Q: What chemical problem does this site pose?

A: The target, a KY-like immunoglobulin-like domain-containing protein from Rotaria sordida, presents strands and loops where hydrophobic side chains lie beside polar and charged ones. A binder has to cover the oily parts while offering partners to the polar groups it buries. All structures and outcomes here come from computational prediction, with no experiment to confirm them.

Q: The binder is a nanobody, numbered sequentially along its chain, as is the target.

Target: MGLFDSSQGLAEVLIRASDSIDFTTSMQRIGHEVNKTTSLVQYDADRQLWQCLFVPQTGGFHTLTIYARKVKQMTTQSSTDDNTYPCVAELGLEVPATFSGAKTFPITYSTFSVHKCQILQPLDGSLKAGSKQTIHCRIPGAHCARLLVDGKWLPEIILKNDIFKTEFTVPKREIMVYVKFANKKNISSYDGLIKYSVH

Starting nanobody: EVQLVESGGGLVQPGGSLRLSCAASGGSVSTGATGWFRQAPGKEREFVAAIILSSGWLAYADSVKGRFTISADNSKNTAYLQMNSLKPEDTAVYYCAKKNPRNKYDWGQGTLVTVSS

Structure prediction before any mutation:
């Protein structure tokens, strides 16, 4: 009942966990289908906590679901479907019946949580076409990153202090952030990290 | 897929009580949310109550608070809705819904509750 912050239109859950655990989350209005853009989980390096954010679109009753896995077990198993996350918590969220919101988050991929990445800005998952935006992220252990914009690669940027920061004009189609990590397995390929939609 | 069978509906006078049951198979009431919804003729289906047994969370629509109680019995894999102080406006088909492991809701076929003198 007390998790929803009506002034911000969101709910927040903070988790302390060992370095070998990462998380995914979802939010679901009871009786309705999941919308993947309504939750975001990221590691807050300043607080050393996992930050789970949820943005309801409507009033009423929702469930917040938190899934966890051991990252070390994920990389060492050889079974056919070893990348699943068991559910470790399910919480109820009451949102005032009159509430209506349009806020969404960008989509993040498994590499994002595995490397304890953090989106500093923008947290809005849907960017306005033609606007100037700054993407500012912390990507621990990354060597370089670059944007894919309208199917075309922008120049790669070498990260300093694990920070990826770049300005761009929002195109008519989605934007993807891709990354190369400074480790032996990834020296030749980019991993998908973050996706923004455009409106 | 979770199979759900509602029972316990019927005709009752105003001020009376009924207890609805929702027997689940293919999934457990101890995981995920289980809820009750209702639909009166000519109206949209509305939320009545929900339980998340693992966290102890209970929720009720304002129209039923203080009169209805949701519960679950894990040993029988069954959720219940105790309905007291029934009013004519509670007349509806009552549906059980259960969140399955794929984060979709499975629904029962419904049980009719009629509150009338």
């Amino acid at each position: 009942m007390g998790l929803f912050d009506s002034s911000q239109g969101l709910a927040e859950v903070l988790i302390r966990a060992s370095d070998s655990i990462d998380f995914t989350t979802s939010m679901q209005r009871i009786g309705h289908e999941v919308n993947k853009t309504t939750s975001l989980v990221q590691y807050d390096a300043d607080r050393q906590l996992w930050q789970c954010l949820f943005v309801p679109q409507t009033g009423g009753f929702h469930t917040l679901t938190i899934y966890a896995r051991k990252v070390k077990q994920m990389t060492t198993q050889s079974s056919t479907d070893d990348n699943t996350y068991p559910c470790v918590a399910e919480l109820g969220l009451e949102v005032p019946a009159t509430f209506s919101g349009a806020k969404t988050f960008p989509i993040t991929y498994s590499t994002f949580s595995v490397h304890k990445c953090q989106i500093l800005q923008p947290l809005d998952g849907s960017l306005k076409a033609g606007s100037k935006q700054t993407i500012h992220c912390r990507i621990p252990g990354a060597h370089c990153a670059r944007l894919l914009v309208d199917g075309k690669w922008l120049p790669e940027i070498i990260l300093k202090n694990d920070i990826f920061k770049t300005e761009f004009t929002v195109p008519k189609r989605e934007i993807m952030v891709y990354v190369k990590f400074a480790n032996k397995k990834n020296i030749s390929s980019y991993d998908g990290l973050i996706k923004y939609s455009v409106h | 897929e979770v199979q759900l069978v509602e029972s316990g509906g019927g005709l009752v006078q105003p001020g009376g009580s009924l207890r609805l049951s929702c027997a689940a198979s293919g999934g457990s009431v101890s995981t995920g949310a289980t809820g009750w919804f209702r639909q009166a003729p000519g109206k949209e289906r509305e939320f009545v109550a929900a339980i998340i047994l693992s966290s102890g969370w209970l929720a009720y629509a304002d129209s039923v608070k203080g009169r209805f109680t949701i519960s679950a019995d894990n040993s029988k894999n069954t959720a219940y809705l105790q309905m007291n102080s029934l009013k004519p406006e509670d007349t509806a088909v009552y549906y059980c819904a259960k969140k399955n492991p794929r984060n979709k809701y499975d629904w029962g076929q419904g049980t009719l509750v009629t509150v009338s003198s």

How do they meet?

A: The nanobody's Phe37, Phe47 and Trp57 gather around target Ile30, the latter two also touching target Phe61. Its Gly32, Ser55 and Lys99 make polar contacts with target Glu90. Each variant is compared with the template, the best design so far.

Q: What comes of p.Trp57Tyr in CDR2 with p.Lys99Gln and p.Asn103Gly in CDR3?

A: The variant ranks worse. Tyr57 loses tryptophan's contact with target Ile30 and Phe61, Gln99 gives up the salt bridge to target Glu90, and Gly103 cannot keep the hydrogen bond to target Tyr67. New contacts form, including Gln99 with target Gln28, but apparently do not compensate. No single mutation can be blamed.

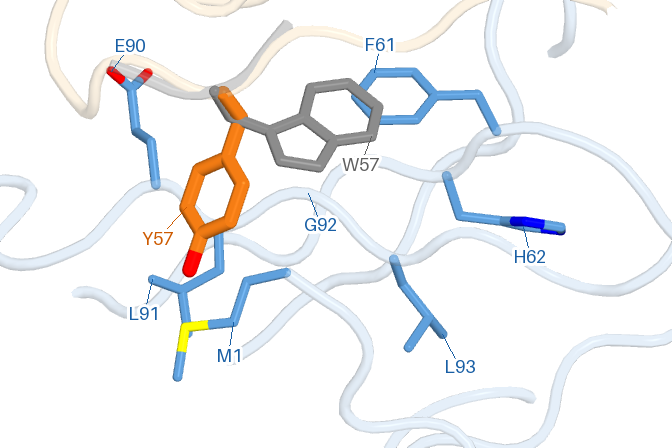
The p.Trp57Tyr site near target Phe61, Leu91 and Gly92, with the old side chain gray, the new one orange and target residues blue. The close-ups each come from a single predicted structure, whose polar contacts are dashed; the discussion ignores those that don't recur across predictions.

Q: And p.Ala33Ile, p.Ala50Gln and p.Lys99Arg, one in each CDR?

A: This scores far below the template, and the model finds no reliable placement for it. Ala33 only grazes target Thr63 and Glu90, and Ala50 target Ile30. Enlarging both along with Lys99 may crowd the interface, though there are no new contacts to check that against.

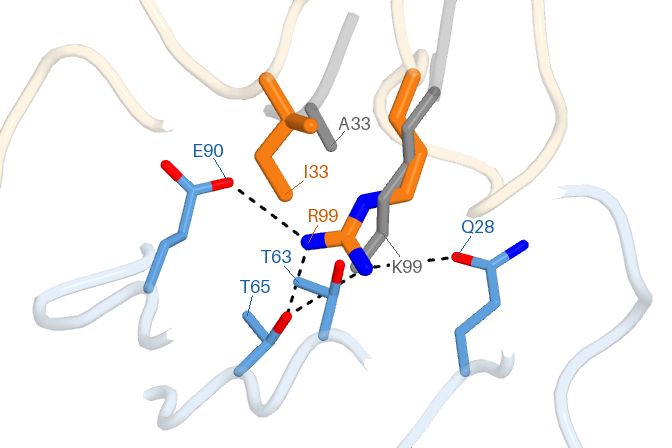
Mutations p.Lys99Arg and p.Ala33Ile with target Gln28, Thr63, Thr65 and Glu90.

Q: How about p.Ala33Asp, p.Ile52His and p.Ser55Asn?

A: They are predicted to diminish binding greatly, leaving the binding mode uncertain. In the template, Ile52 rests against target Thr63, Glu90 and Leu91, and Ser55 hydrogen-bonds to the Glu90 backbone. A polar ring at 52 might disturb that fit, and Asp33 might repel the glutamate.

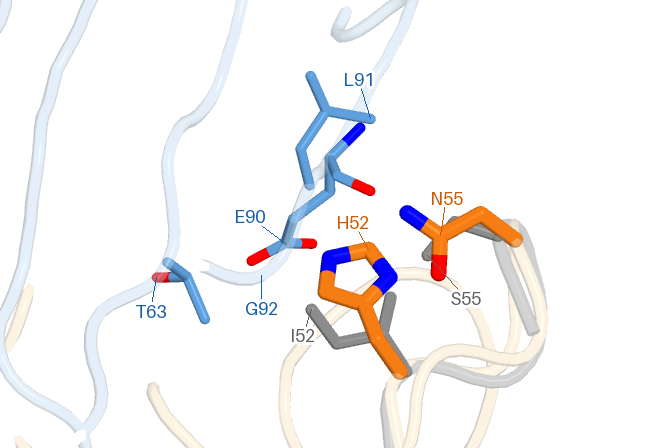
Mutations p.Ile52His and p.Ser55Asn, laid onto the earlier design's pose, near target Thr63, Glu90 and Leu91.

Q: What about p.Ile52Leu, p.Trp57Tyr and p.Lys99Arg?

A: A much weaker binder is expected, with no convincing complex. Each swap stays within its chemical class, but all reshape residues that touch the target, so similar chemistry may not be enough to preserve the fit.

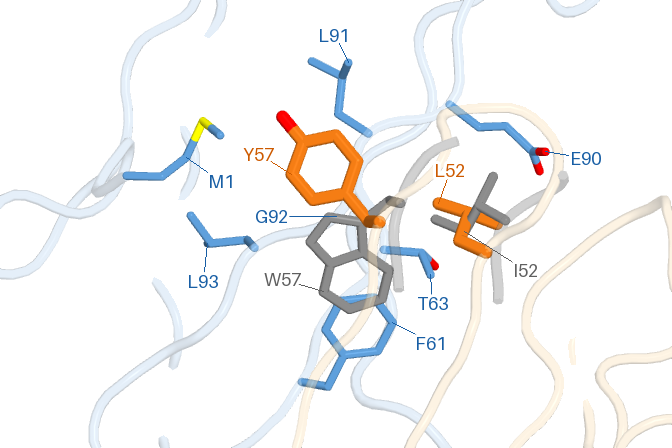
Mutations p.Trp57Tyr and p.Ile52Leu near target Phe61, Thr63, Leu91 and Gly92.

Q: What does p.Gly32Lys do alone in CDR1?

A: It ranks worse. Gly32 hydrogen-bonds through its backbone to target Glu90. Lysine loses that bond and merely brushes target Cys87 and Glu90, so its positive charge yields no salt bridge in exchange.

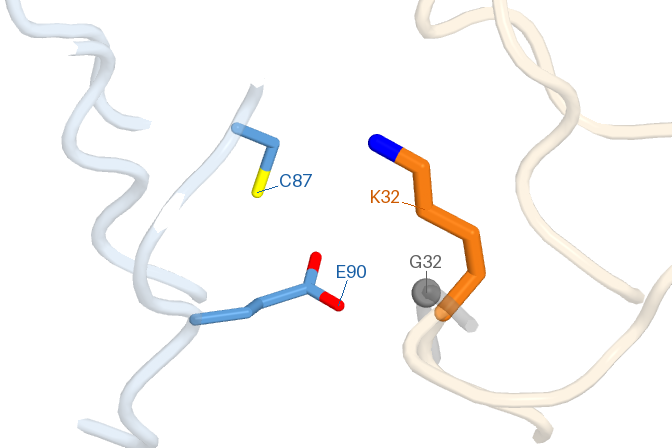
Mutation p.Gly32Lys beside target Cys87 and Glu90.

Q: And p.Lys99Ser?

A: It scores above the template and replaces it. Lysine's hydrogen bond to target Thr65 and salt bridge to target Glu90 disappear, and serine hardly reaches target Gln28. Nearby, Asn103 trades its bond to target Tyr67 for backbone pairing with target Val34, while Lys104 meets target Glu33 and Ala50 settles on target Ile30. Perhaps the shorter side chain lets CDR3 sit more comfortably. A salt bridge need not repay the cost of burying its charges.

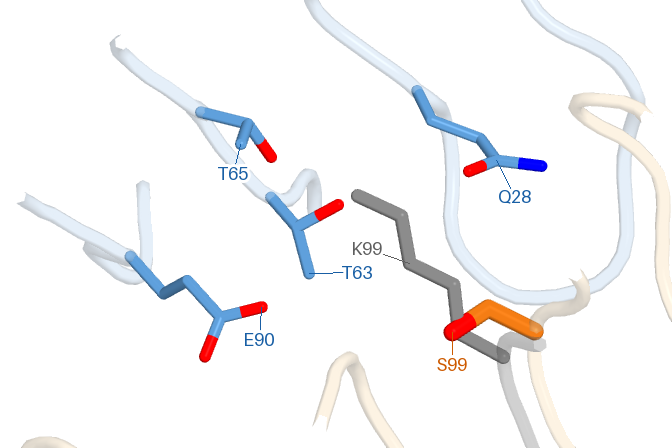
Mutation p.Lys99Ser with target Gln28, Thr63, Thr65 and Glu90.

Q: With Ser99 in place, how do p.Gly32Arg, p.Ser54Glu and p.Tyr105Phe fare?

A: They rank far worse, with no dependable docked structure. Ser54 hydrogen-bonds to target Glu90, so glutamate there could turn an attraction into repulsion. Phe105 also lacks the hydroxyl of a tyrosine lying along target Gln28, Ile30, Gly31 and His32. The effects cannot be separated.

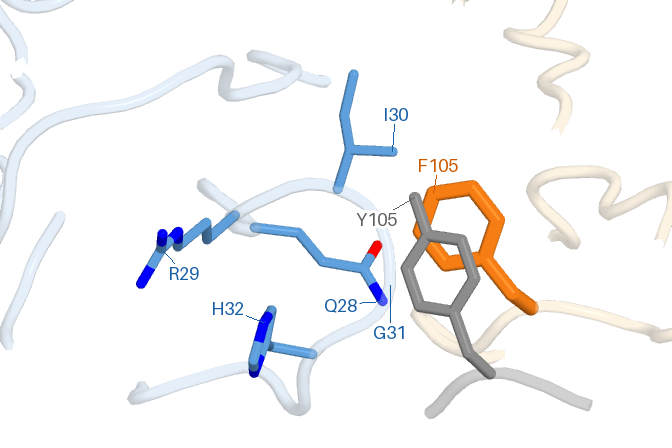
Mutation p.Tyr105Phe beside target Gln28, Ile30, Gly31 and His32.

Q: What follows from p.Trp57Gln, p.Asn103Tyr and p.Tyr105Thr?

A: The combination is predicted to diminish binding, and the nanobody shifts position. Gln57 bonds to the backbone of target Gly92 but leaves target Ile30 and Phe61. Tyr103 finds no lasting partner, Thr105 only skims the loop that tyrosine covered, and Lys104 loses its salt bridge to target Glu33. Losing aromatic coverage and CDR3 anchoring together is a plausible explanation.

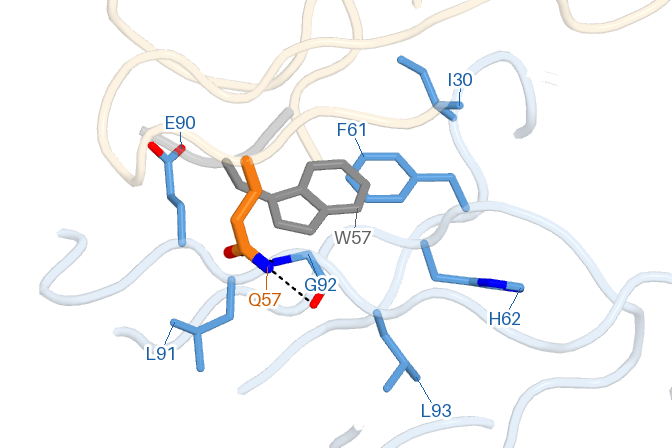
Mutation p.Trp57Gln near target Ile30, Phe61, Leu91 and Gly92.

Q: What is the effect of p.Gly32Thr?

A: It scores far below the template. Threonine keeps the backbone bond to target Glu90 and adds a side-chain bond, although Ala50 comes away from target Ile30. These contacts do not explain so large a drop. A branched side chain might strain this loop.

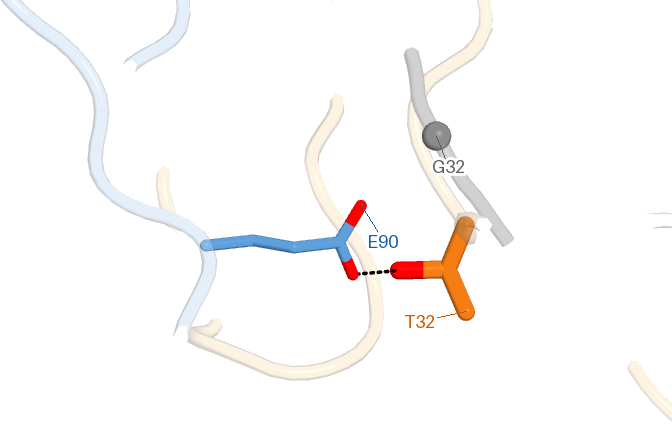
Mutation p.Gly32Thr beside target Glu90.

Q: And p.Pro101Asp in CDR3?

A: This is expected to be a stronger binder and becomes the template, keeping Ser99. Neither proline nor aspartate touches the target consistently, so contacts offer no explanation. A change in loop flexibility or charge is one possibility.

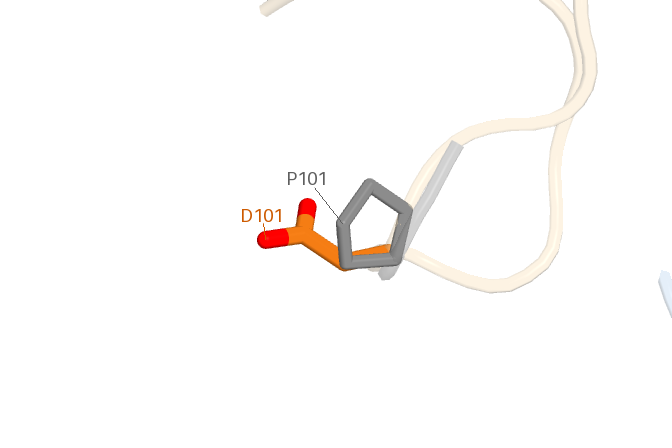
Mutation p.Pro101Asp, with no target residue close enough to be drawn.

Q: How does p.Ala33Leu do in CDR1?

A: It ranks far worse. Leucine reaches target Ile30 and Thr63, where alanine only grazed Thr63. Tyr105 gains a backbone partner in target Gly31, but Ala50 loses target Ile30, Tyr105 loses target His32 and Trp107 loses target Gly31. In this template, the extra bulk seems to displace neighbouring contacts.

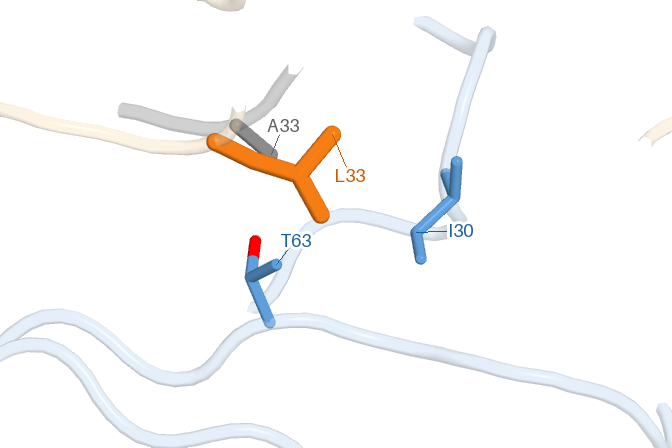
Mutation p.Ala33Leu with target Ile30 and Thr63.

Q: What about p.Gly32Arg by itself?

A: It scores below the template. Arginine exchanges glycine's backbone bond for a salt bridge to target Glu90 and lies against target Cys87. Ala33 and Ser99 gain bonds to Glu90, but Ser54 loses its own, Ile52 leaves target Thr63 and Ala50 leaves target Ile30. Here the disruption of CDR2 may outweigh the new charge pair.

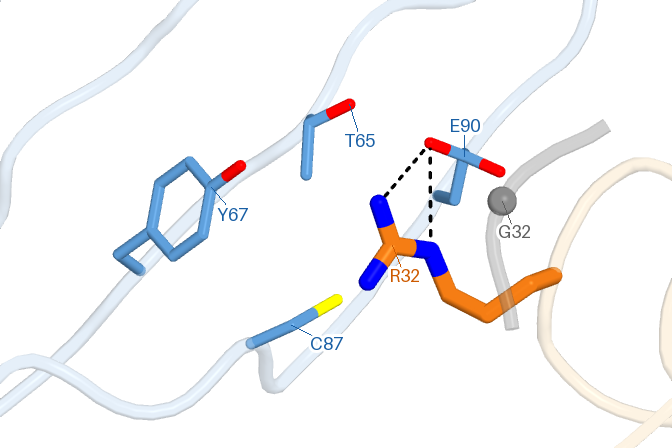
Mutation p.Gly32Arg with target Thr65, Tyr67, Cys87 and Glu90.

Q: And p.Ser30Lys, p.Gly32Leu and p.Tyr105Gln?

A: A far weaker binder is expected, and its orientation cannot be trusted. The nanobody's Ser30 has little contact to lose, but Leu32 puts an oily group near target Glu90, and Gln105 removes the ring covering the target's Ile30 loop. Either could contribute.

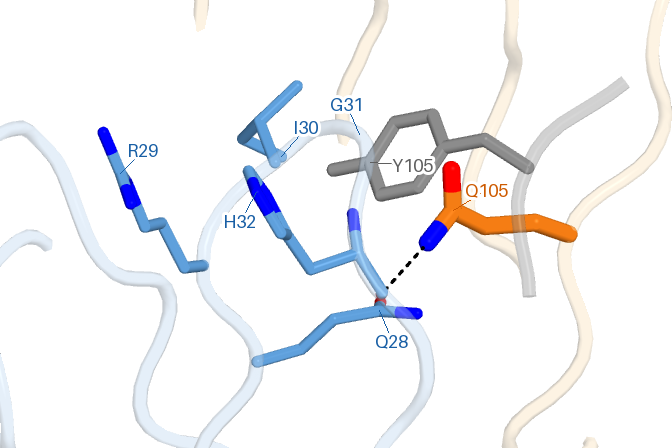
Mutation p.Tyr105Gln beside target Gln28, Ile30, Gly31 and His32.

Q: What happens with p.Asn103Thr?

A: The variant ranks worse. Threonine retains asparagine's backbone bonds to target Gln28 and Val34 and its packing on Val34. Arg102 gains a salt bridge to target Glu90 while Ile52 loses touch with that residue, so the contacts give no clear reason for the decline.

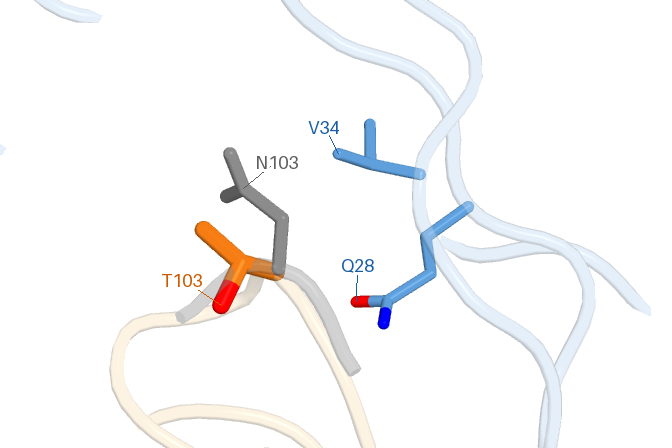
Mutation p.Asn103Thr with target Gln28 and Val34.

Q: How do p.Ile52Leu, p.Ser55Gln and p.Trp57Tyr fare, all in CDR2?

A: They score far below the template, with no credible pose. All alter the face that meets the target strand from Glu90 to Gly92. Leu52 and Tyr57 also appeared together in an earlier variant with this outcome, which casts suspicion on the pair without isolating either.

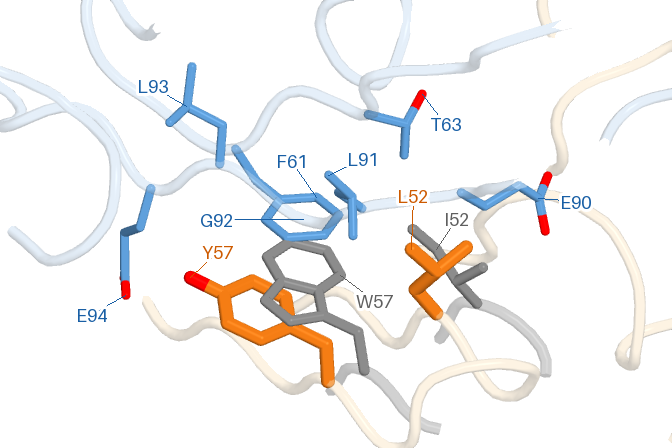
Mutations p.Trp57Tyr and p.Ile52Leu near target Phe61, Glu90, Leu91 and Gly92.

Q: What about p.Gly32Arg, p.Ala33Leu and p.Asn103Asp together?

A: They are predicted to boost binding, and all three enter the template. Arg32 forms its salt bridge with target Glu90, while Leu33 covers target Ile30 and Thr63 and bonds to Glu90 through its backbone. Asp103 replaces asparagine's backbone bonds with hydrogen bonds to target Ser26 and Tyr67 and a salt bridge to target Lys36. Asp101 now touches target Tyr67 and Trp57 reaches target Leu93, although the CDR2 losses seen with Arg32 alone recur.

Arg32 and Leu33 each ranked worse separately. They may accommodate each other, or Asp103 may outweigh their costs. Since Asp103 is never tested alone, the credit belongs to the set.

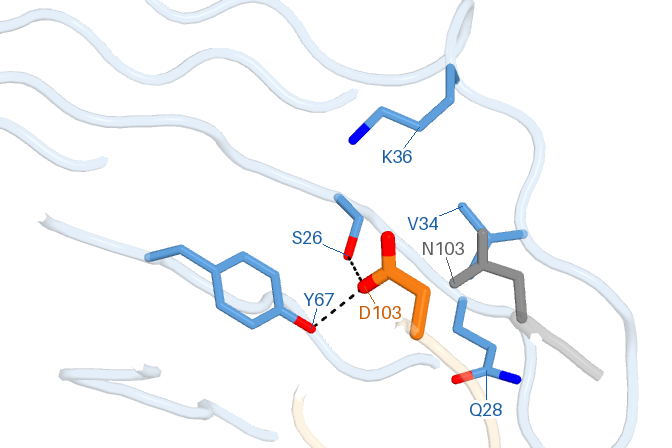
Mutation p.Asn103Asp with target Ser26, Val34, Lys36 and Tyr67.

Q: And p.Ser99Asp, p.Asp103Glu and p.Tyr105Val?

A: That variant ranks far worse. Ser99 now hydrogen-bonds to target Glu90, whereas Asp99 bonds to target Thr63 and brings a like charge close to Glu90. The longer Glu103 keeps the salt bridge to target Lys36 but misses target Ser26 and Tyr67. Val105 touches target Gly31 but loses tyrosine's backbone bond there and its contact with target Gln28. Repulsion and poorer fit probably add up.

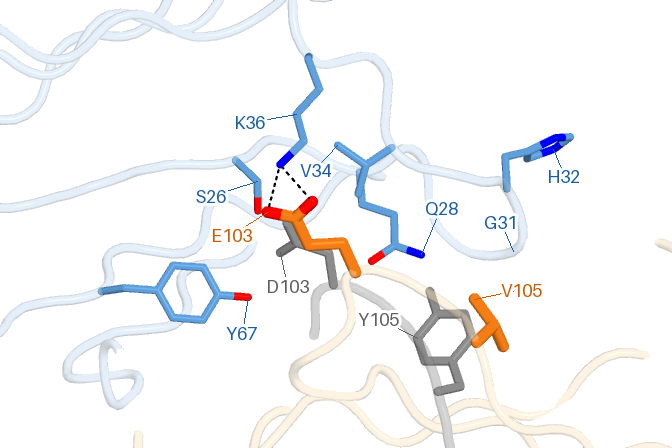
Mutations p.Asp103Glu and p.Tyr105Val with target Ser26, Gln28, Gly31, Lys36 and Tyr67.

Q: Which design comes out best overall?

A: The one carrying p.Gly32Arg, p.Ala33Leu, p.Lys99Ser, p.Pro101Asp and p.Asn103Asp. It ranks far better than the start, and its interface is predicted with confidence.

Its sequence: EVQLVESGGGLVQPGGSLRLSCAASGGSVSTRLTGWFRQAPGKEREFVAAIILSSGWLAYADSVKGRFTISADNSKNTAYLQMNSLKPEDTAVYYCAKSNDRDKYDWGQGTLVTVSS

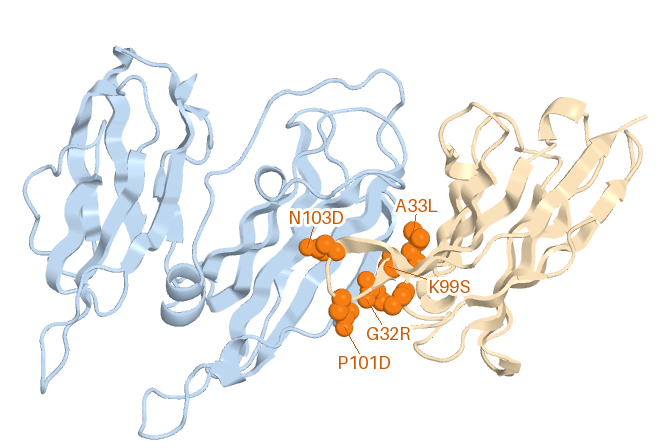
The whole final complex, with the target pale blue, the binder pale orange and side chains that differ from the start as orange spheres.

Q: So what does this target want from a binder?

A: The predictions favor a hydrophobic cover for target Ile30, Phe61 and Leu91, supplied by the nanobody's Phe37, Phe47, Ile52, Trp57 and Ala59, with Tyr105 along target Gln28 and Gly31. Every variant replacing Ile52, Trp57 or Tyr105 ranks worse, though always in company with other mutations.

Around target Glu90 they favor hydrogen-bond donors, including a small serine at nanobody position 99. Arg32 and Leu33 are favored only as a set with Asp103, whose short acidic side chain suits target Ser26, Lys36 and Tyr67. Aspartate also scores above proline at 101, for unclear reasons.

They argue against acidic groups beside target Glu90, against shrinking the aromatic residues, and against enlarging position 32 or 33 in isolation. A new salt bridge or packing contact should be weighed against whatever it displaces.